An antibody against this site on the DUF4176 domain-containing protein from Bacilli faced a mixed chemical problem: acidic loops and exposed backbone needed polar partners, while the aromatic side chains beside them offered a nonpolar surface. All structures and effects on binding described here came from a prediction model, not from experiments.

The target sequence was: MEILPIGSVVQLKNGDIKLMILNRAPLYNQDGVIGYFDYSACIYPAGKIEDQVYFFNNENIEKIYFKGYVDDQEKLFQEQYEEKIKNIQYPKFKVENE

The starting Fv, numbered sequentially along each chain, was: VH: QVQLVQSGAEVKKPGSSVKVSCKASGGTFKEYVFSWVRQAPGQGLEWMGSILTNKGIPNYAQKFQGRVTITADESTSTAYMELSSLRSEDTAVYYCARTRIMKDRHWGQGTLVTVSS VL: DIQMTQSPSSVSASVGDRVTITCRASQGIGRRLNWYQQKPGKAPKLLIYAASNLQSGVPSRFSGSGSGTDFTLTISSLQPEDFATYYCQQGFNDLTFGQGTKVEIK

Co-folded model of the target and the binder:
Amino acid sequence: MEILPIGSVVQLKNGDIKLMILNRAPLYNQDGVIGYFDYSACIYPAGKIEDQVYFFNNENIEKIYFKGYVDDQEKLFQEQYEEKIKNIQYPKFKVENE
Amino acid sequence: QVQLVQSGAEVKKPGSSVKVSCKASGGTFKEYVFSWVRQAPGQGLEWMGSILTNKGIPNYAQKFQGRVTITADESTSTAYMELSSLRSEDTAVYYCARTRIMKDRHWGQGTLVTVSS
Amino acid sequence: DIQMTQSPSSVSASVGDRVTITCRASQGIGRRLNWYQQKPGKAPKLLIYAASNLQSGVPSRFSGSGSGTDFTLTISSLQPEDFATYYCQQGFNDLTFGQGTKVEIK
């Protein structure tokens, strides 16, 4: 699955709120172990409140309501993304849908 | 549902090593972070290190770097913590905790390790 | 290192009292703050995660608030089973606990 642009609005499989994507390949620290997710996001439409962000992967997405802005810079980012991830030295974290 | 069962109490001499086990039961040992936390008598909780189970990637608290080894065995759903060069101040209850990434945390019952001459 | 400072170190209180425990981080940790209850001889029990989310099975008299550096655990009406030691724990980069707050019967 192609990486979604920032500004994309999605809903997760076990959620009923909309989230707007802020970052691709964000780092997360769990108990001193650093890994990454495909995305971090804020609540749509309220935005980022009190540093509250959500982390998830492509497989956690139930529905895409809006695909974010794609210009030549975003196209270049997406072309380079797979190589960046192949060279990333952190494990990819998974989110269980419980 | 998920329960973490730790190995039994141990009495050790200074300079020796101890290896404590933590077995997850009632569920599947998947991608989790197992953390080891100890508590000396009358003291607070002290993190020792953690491991991402399916990747075998540990991280250690600086205080214990060089003395602690944390491992995991997916086939037996068991995490291990080994502490070497034991001293009397290492006398403590050693806890394991299993955390689903960004989710809940479950604790083992604790393992008393007593270090005395 | 992130330092976690709890206040007070102990509280003497009666059943029915409102108890407030504070936790201060030496740097911003967002909402990456957990609260635990521990009784003698028992493992810690998670009460609150991500600053304000109540763990399943925890009574609603427990609540948490705060973000950044200042966090609060509140017990709205203390019950006999709530006499214990309470710890905050930052989960921003590693696992650092506060020194604990003992809630005792008055």
């Amino acid at each position: 699955m192609e990486i979604l642009p920032i500004g994309s609005v999605v809903q997760l499989k076990n959620g009923d709120i909309k989230l707007m994507i802020l970052n691709r390949a964000p780092l997360y620290n769990q108990d001193g172990v650093i890994g990454y997710f495909d995305y971090s996001a804020c609540i749509y439409p309220a935005g980022k409140i009190e540093d509250q962000v959500y982390f998830f992967n492509n497989e956690n997405i139930e529905k895409i309501y809006f695909k974010g802005y794609v210009d030549d810079q975003e196209k270049l980012f997406q072309e380079q993304y797979e190589e960046k991830i192949k060279n990333i030295q952190y494990p990819k974290f998974k989110v269980e849908n419980e | 549902q998920v329960q973490l069962v730790q190995s039994g109490a141990e009495v050790k001499k200074p300079g020796s090593s101890v290896k404590v086990s933590c077995k997850a039961s009632g569920g599947t040992f998947k991608e989790y972070v197992f953390s080891w936390v100890r508590q000396a008598p009358g003291q607070g909780l002290e993190w020792m290190g953690s491991i991402l189970t399916n990747k075998g990637i540990p991280n250690y608290a600086q205080k214990f770097q060089g003395r602690v080894t944390i491992t995991a065995d997916e086939s037996t759903s068991t995490a291990y913590m080994e502490l070497s060069s034991l001293r009397s101040e290492d006398t403590a209850v050693y806890y394991c905790a299993r955390t689903r990434i960004m989710k809940d945390r479950h604790w083992g019952q604790g393992t008393l390790v007593t270090v005395s001459s | 290192d992130i330092q976690m400072t709890q206040s007070p170190s102990s509280v003497s209180a009666s059943v029915g009292d409102r108890v407030t425990i504070t936790c201060r981080a030496s740097q911003g940790i967002g909402r990456r703050l957990n609260w635990y209850q521990q009784k003698p001889g028992k493992a810690p029990k998670l009460l609150i995660y991500a600053a304000s989310n109540l763990q399943s099975g925890v009574p609603s008299r427990f609540s948490g608030s705060g973000s950044g550096t200042d966090f609060t655990l509140t017990i709205s009406s203390l019950q006999p089973e709530d006499f214990a030691t309470y710890y905050c724990q930052q989960g921003f980069n590693d696992l650092t606990f506060g020194q604990g707050t003992k809630v005792e019967i008055k």

At the start, heavy-chain S35, S50, T99 and R105 surrounded target D31, while heavy-chain I101 and M102 covered the target aromatics Y28, F37, F55 and F93. Each round mutated the best design so far, the baseline.

The first round tried heavy-chain R100N, and predicted binding was reduced. Arginine had formed a salt bridge with target E98, whereas the short, neutral asparagine only grazed target E96. A new bridge from heavy-chain R98 to E96 apparently did not compensate.

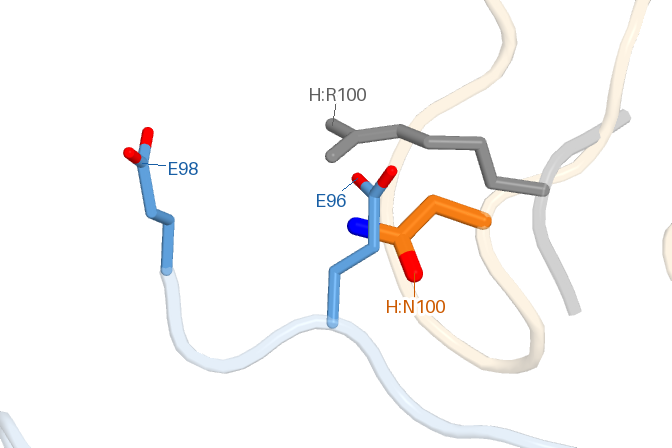
Heavy-chain R100N is shown near target E96 and E98, with the old side chain gray, the new one orange and target residues blue. Only one of the repeated predictions is pictured each time, with dashes for its possible hydrogen bonds; only those that persist from model to model count as bonds in the text.

Heavy-chain T99I came out behind in the prediction. Isoleucine rested against target Q30 and D31 but could not supply threonine's hydrogen bond to D31, probably leaving the carboxylate short of a partner.

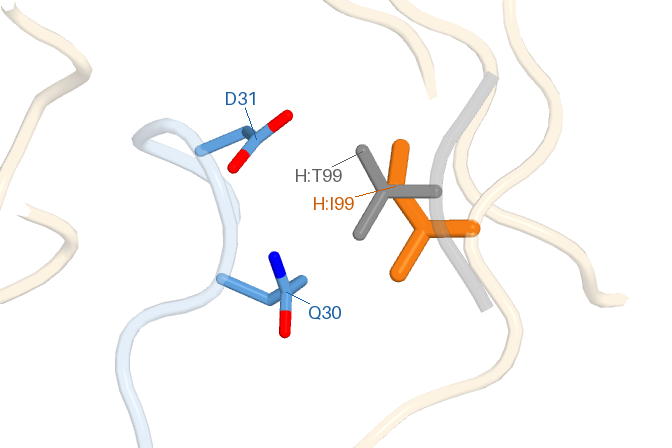
Heavy-chain T99I is shown with target Q30 and D31.

With heavy-chain E31Q, predicted binding was improved. Glutamate had simply leaned on target K94; glutamine hydrogen-bonded to the backbone of target K92 and K94 and touched F93. An amide can donate hydrogen bonds where a carboxylate cannot, which likely explained the gain. The mutation entered the baseline.

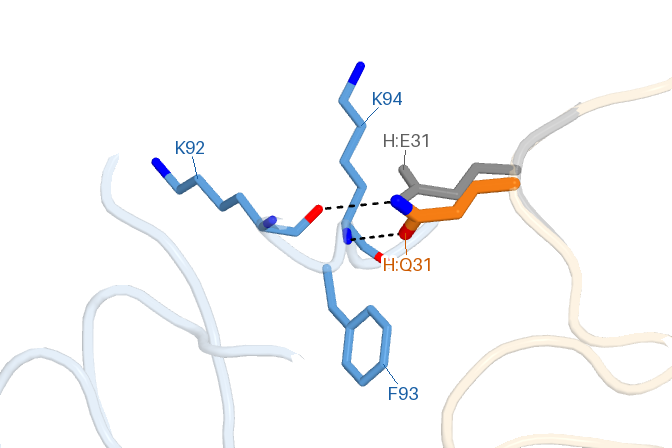
Heavy-chain E31Q is shown with target K92, F93 and K94.

Heavy-chain R100K was predicted to impair binding. In this baseline arginine bridged both target E96 and E98, and lysine kept neither salt bridge. Charge alone seemed insufficient without the reach and breadth of the guanidinium group.

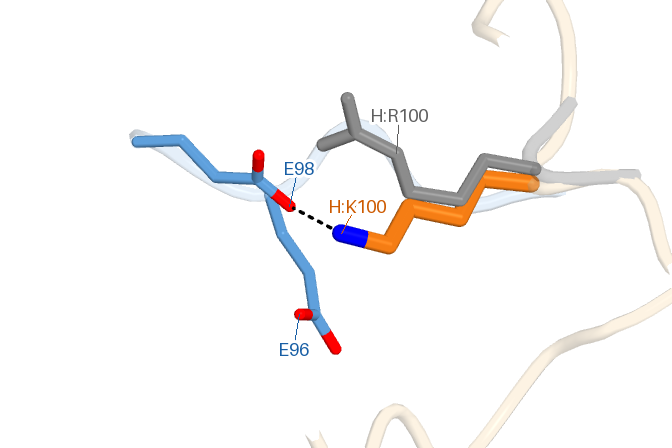
Heavy-chain R100K is shown with target E96 and E98.

Heavy-chain R100Y came out far behind in the prediction. Tyrosine lay against target E96, trading two salt bridges for an uncharged contact, and heavy-chain Q31 lost its bond to the backbone of target K94.

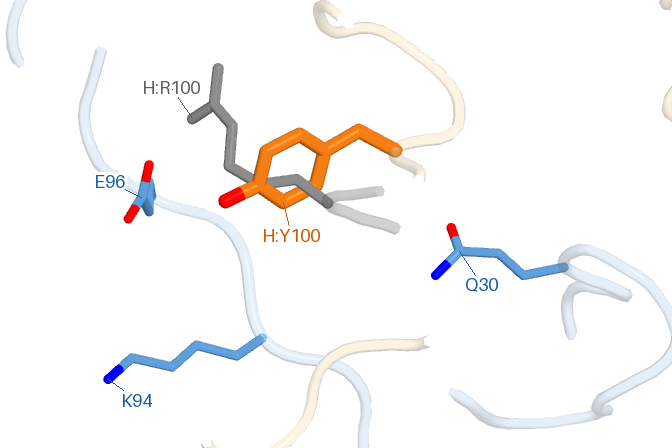
Heavy-chain R100Y is shown with target Q30, K94 and E96, the old binder superposed on the new pose.

Heavy-chain M102L was predicted to stabilize the complex and was kept. Leucine preserved the packing against target Y28, F37 and F55 and the backbone hydrogen bond to Q30. Its lower flexibility may have helped, but the contacts did not explain the gain, and heavy-chain S35 even lost its bond to target D31.

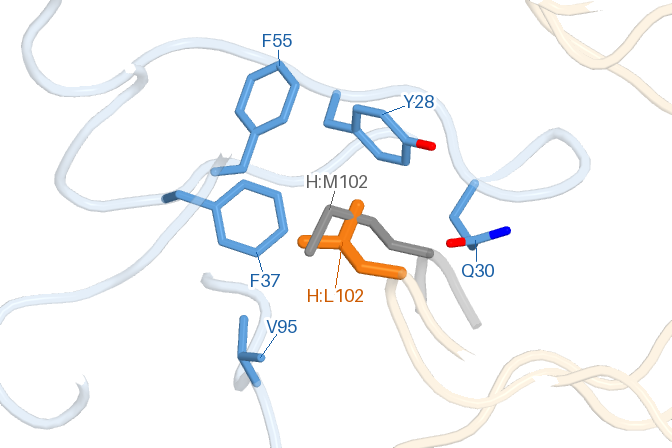
Heavy-chain M102L is shown with target Y28, Q30, F37, F55 and V95.

The next round paired heavy-chain S50R with light-chain L95F, and predicted binding was sharply reduced. Serine had bonded to the backbone of target D31, and leucine had touched the same residue. The variant could not be placed reliably; crowding was plausible, but neither mutation could be blamed alone.

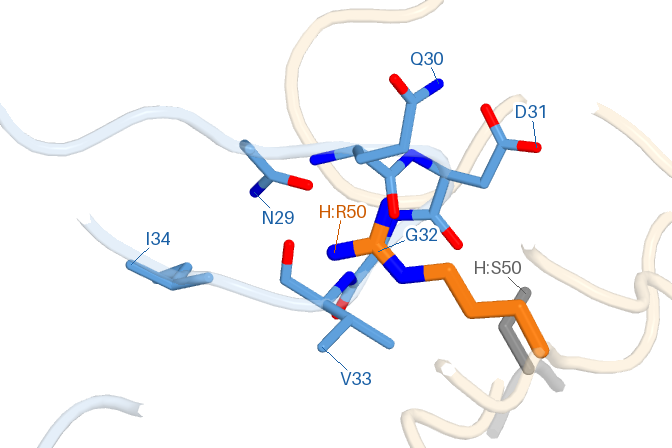
Heavy-chain S50R is shown against target N29 to I34, the variant superposed on the earlier pose.

Heavy-chain S35H together with light-chain N93Y was predicted to destabilize the complex severely. Serine had been at the edge of target D31, and the asparagine's backbone had bonded to target N29 and G32. Both replacements added bulk near this turn, but without a trustworthy pose the cause remained uncertain.

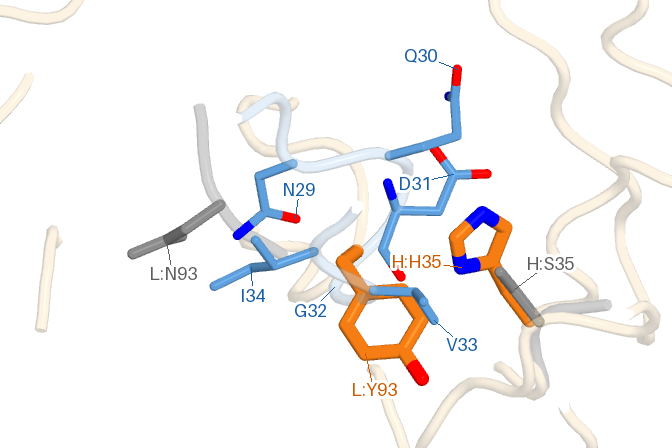
Light-chain N93Y and heavy-chain S35H are shown against target N29 to I34, the variant superposed on the earlier pose.

Heavy-chain I101F greatly reduced predicted binding. Isoleucine had fitted among target Q30, F37 and F93, whereas phenylalanine met L12 and V95 instead, suggesting that the ring did not fit the original space. Hydrogen bonds from heavy-chain Q31 to target K94 and from heavy-chain T99 to target D31 also disappeared.

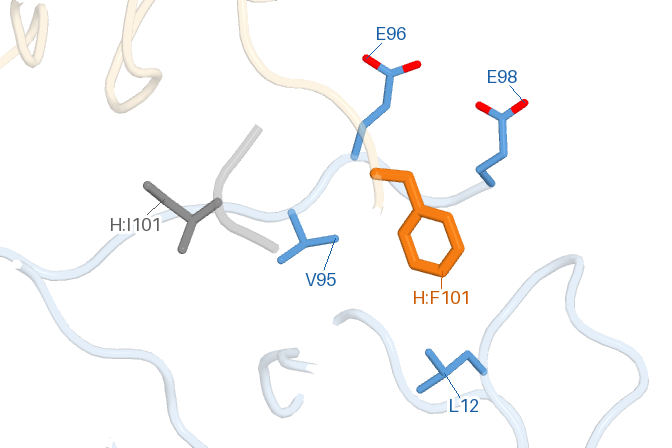
Heavy-chain I101F is shown with target L12, V95, E96 and E98, the old binder superposed on the new pose.

Heavy-chain I51F left predicted binding essentially unchanged and was not kept. Either side chain at this CDR-H2 position merely brushed target V33.

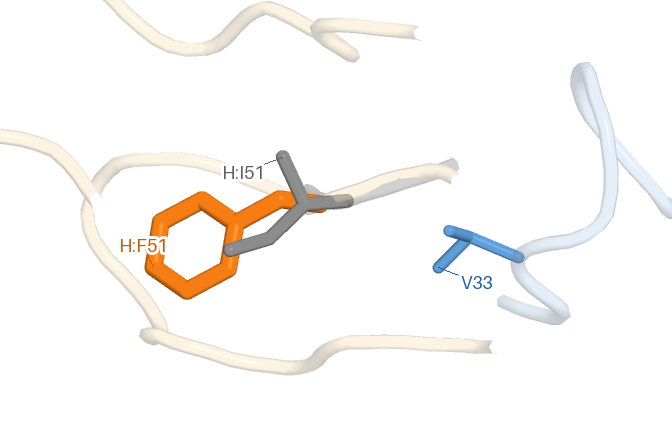
Heavy-chain I51F is shown with target V33.

Heavy-chain F29Y came out about level in the prediction, so the baseline stood. Neither ring at this CDR-H1 position made a consistent target contact.

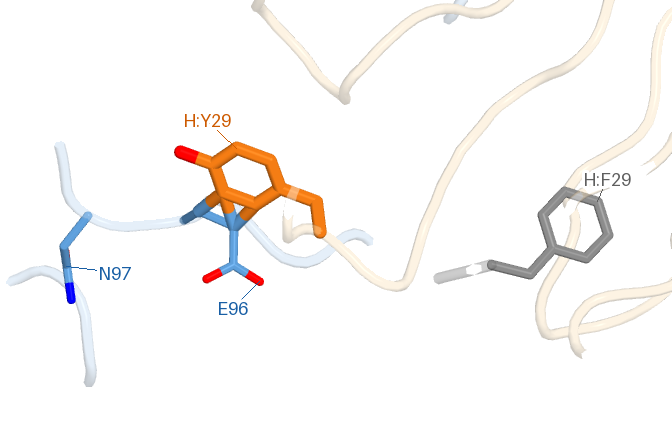
Heavy-chain F29Y is shown with target E96 and N97, the old binder superposed on the new pose.

Heavy-chain N59T made little difference to predicted binding and was dropped. Threonine reproduced asparagine's packing against target G32 and its hydrogen bond to that backbone. Heavy-chain R100 lost its bridge to target E98 without evident cost.

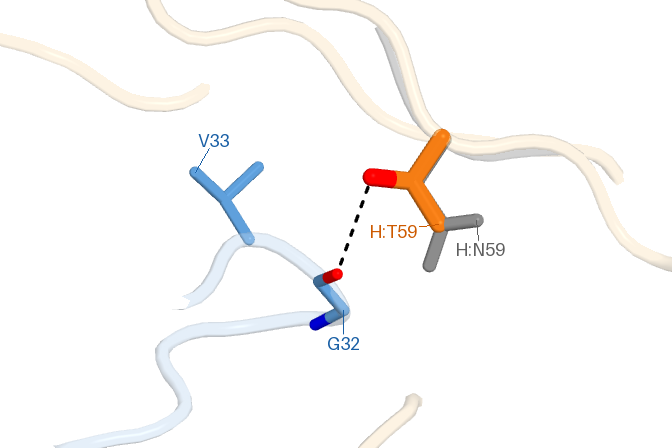
Heavy-chain N59T is shown with target G32 and V33.

With light-chain R31K, predicted binding was about the same, and arginine stayed. It had only skimmed target E50, D51 and Q52, while lysine formed a salt bridge with E50. The loss of a bridge between heavy-chain K103 and target E98 may have offset that gain.

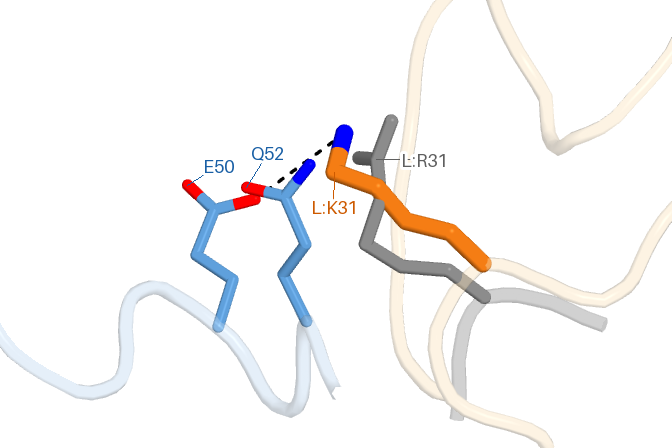
Light-chain R31K is shown with target E50 and Q52.

Heavy-chain S50H was predicted to impair binding badly. No dependable pose emerged, and the ring was probably too large for the spot where serine met the backbone of target D31.

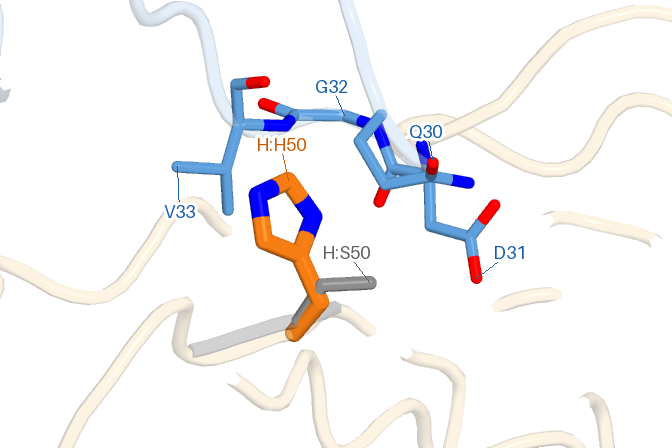
Heavy-chain S50H is shown against target Q30 to V33, the variant superposed on the earlier pose.

Heavy-chain R105K combined with light-chain G91T came out ahead in the prediction, and both entered the baseline. Lysine retained the salt bridge to target D31, while threonine added a glancing contact with D31 to glycine's with target N29. Nearby, heavy-chain S50 settled against target G32, but light-chain R32 and N93 lost hydrogen bonds to target Y28 and G32. These mixed changes gave no clear explanation, and neither mutation could be credited alone.

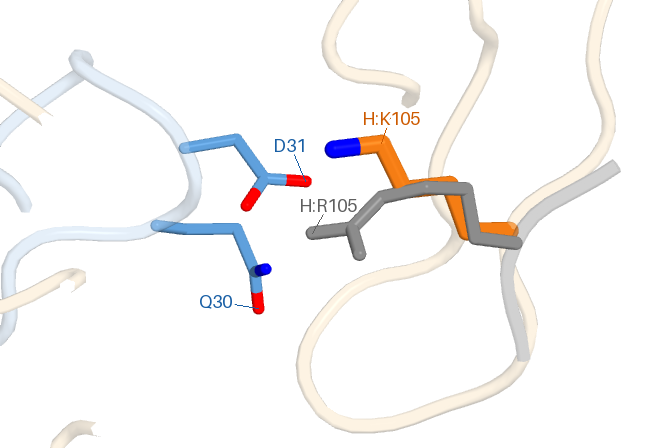
Heavy-chain R105K is shown with target Q30 and D31.

Heavy-chain S50N fell far behind in the prediction. Asparagine still bonded to the backbone of target D31, but the pose shifted, separating heavy-chain V33 from target Q30 and D31, and heavy-chain W47 from target G32. Even modest extra bulk seemed to displace the turn.

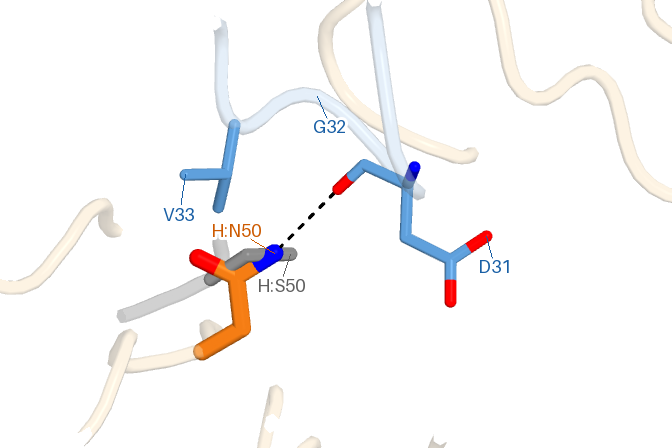
Heavy-chain S50N is shown with target D31, G32 and V33.

Heavy-chain L52A was predicted to destabilize the complex. Leucine had spanned target V33, P91 and F93, whereas alanine reached only V33, presumably giving up useful nonpolar burial.

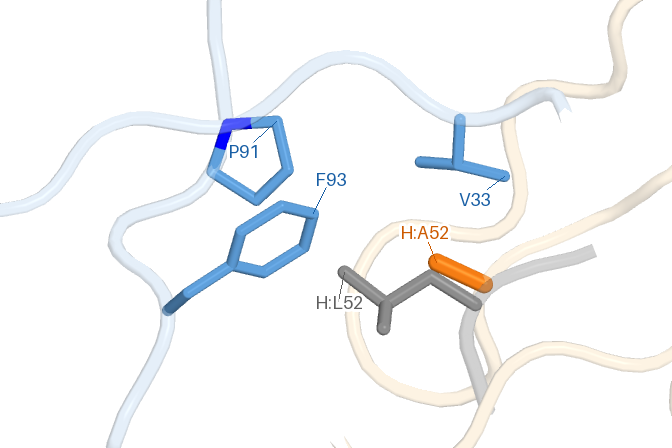
Heavy-chain L52A is shown with target V33, P91 and F93.

The best design carried heavy-chain E31Q, M102L and R105K with light-chain G91T. It came out far ahead of the start in the prediction, with a confidently modelled interface.

Its sequence was: VH: QVQLVQSGAEVKKPGSSVKVSCKASGGTFKQYVFSWVRQAPGQGLEWMGSILTNKGIPNYAQKFQGRVTITADESTSTAYMELSSLRSEDTAVYYCARTRILKDKHWGQGTLVTVSS VL: DIQMTQSPSSVSASVGDRVTITCRASQGIGRRLNWYQQKPGKAPKLLIYAASNLQSGVPSRFSGSGSGTDFTLTISSLQPEDFATYYCQQTFNDLTFGQGTKVEIK

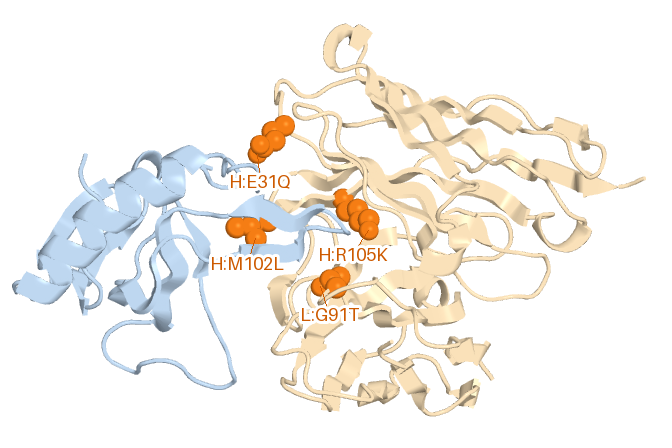
The whole final complex is shown with the target pale blue, the binder pale orange and the mutated side chains as orange spheres.

Overall, the predictions favored a close, polar fit around target D31 and G32: a small serine at heavy-chain 50, a hydrogen-bonding threonine at heavy-chain 99 and a positive charge at heavy-chain 105. The target's aromatic surface was best served by branched aliphatic residues, heavy-chain L52, I101 and L102. Toward the target's C-terminus, the predictions preferred an amide at heavy-chain 31 for the backbone of target K92 and K94, and arginine at heavy-chain 100 for target E96 and E98.

They disfavored enlarging heavy-chain S50, removing the hydroxyl of heavy-chain T99, replacing heavy-chain R100 even with lysine, putting phenylalanine at heavy-chain 101 or trimming heavy-chain L52. The mutations tried at heavy-chain 29, 51 and 59 and light-chain 31 were tolerated but offered no predicted gain.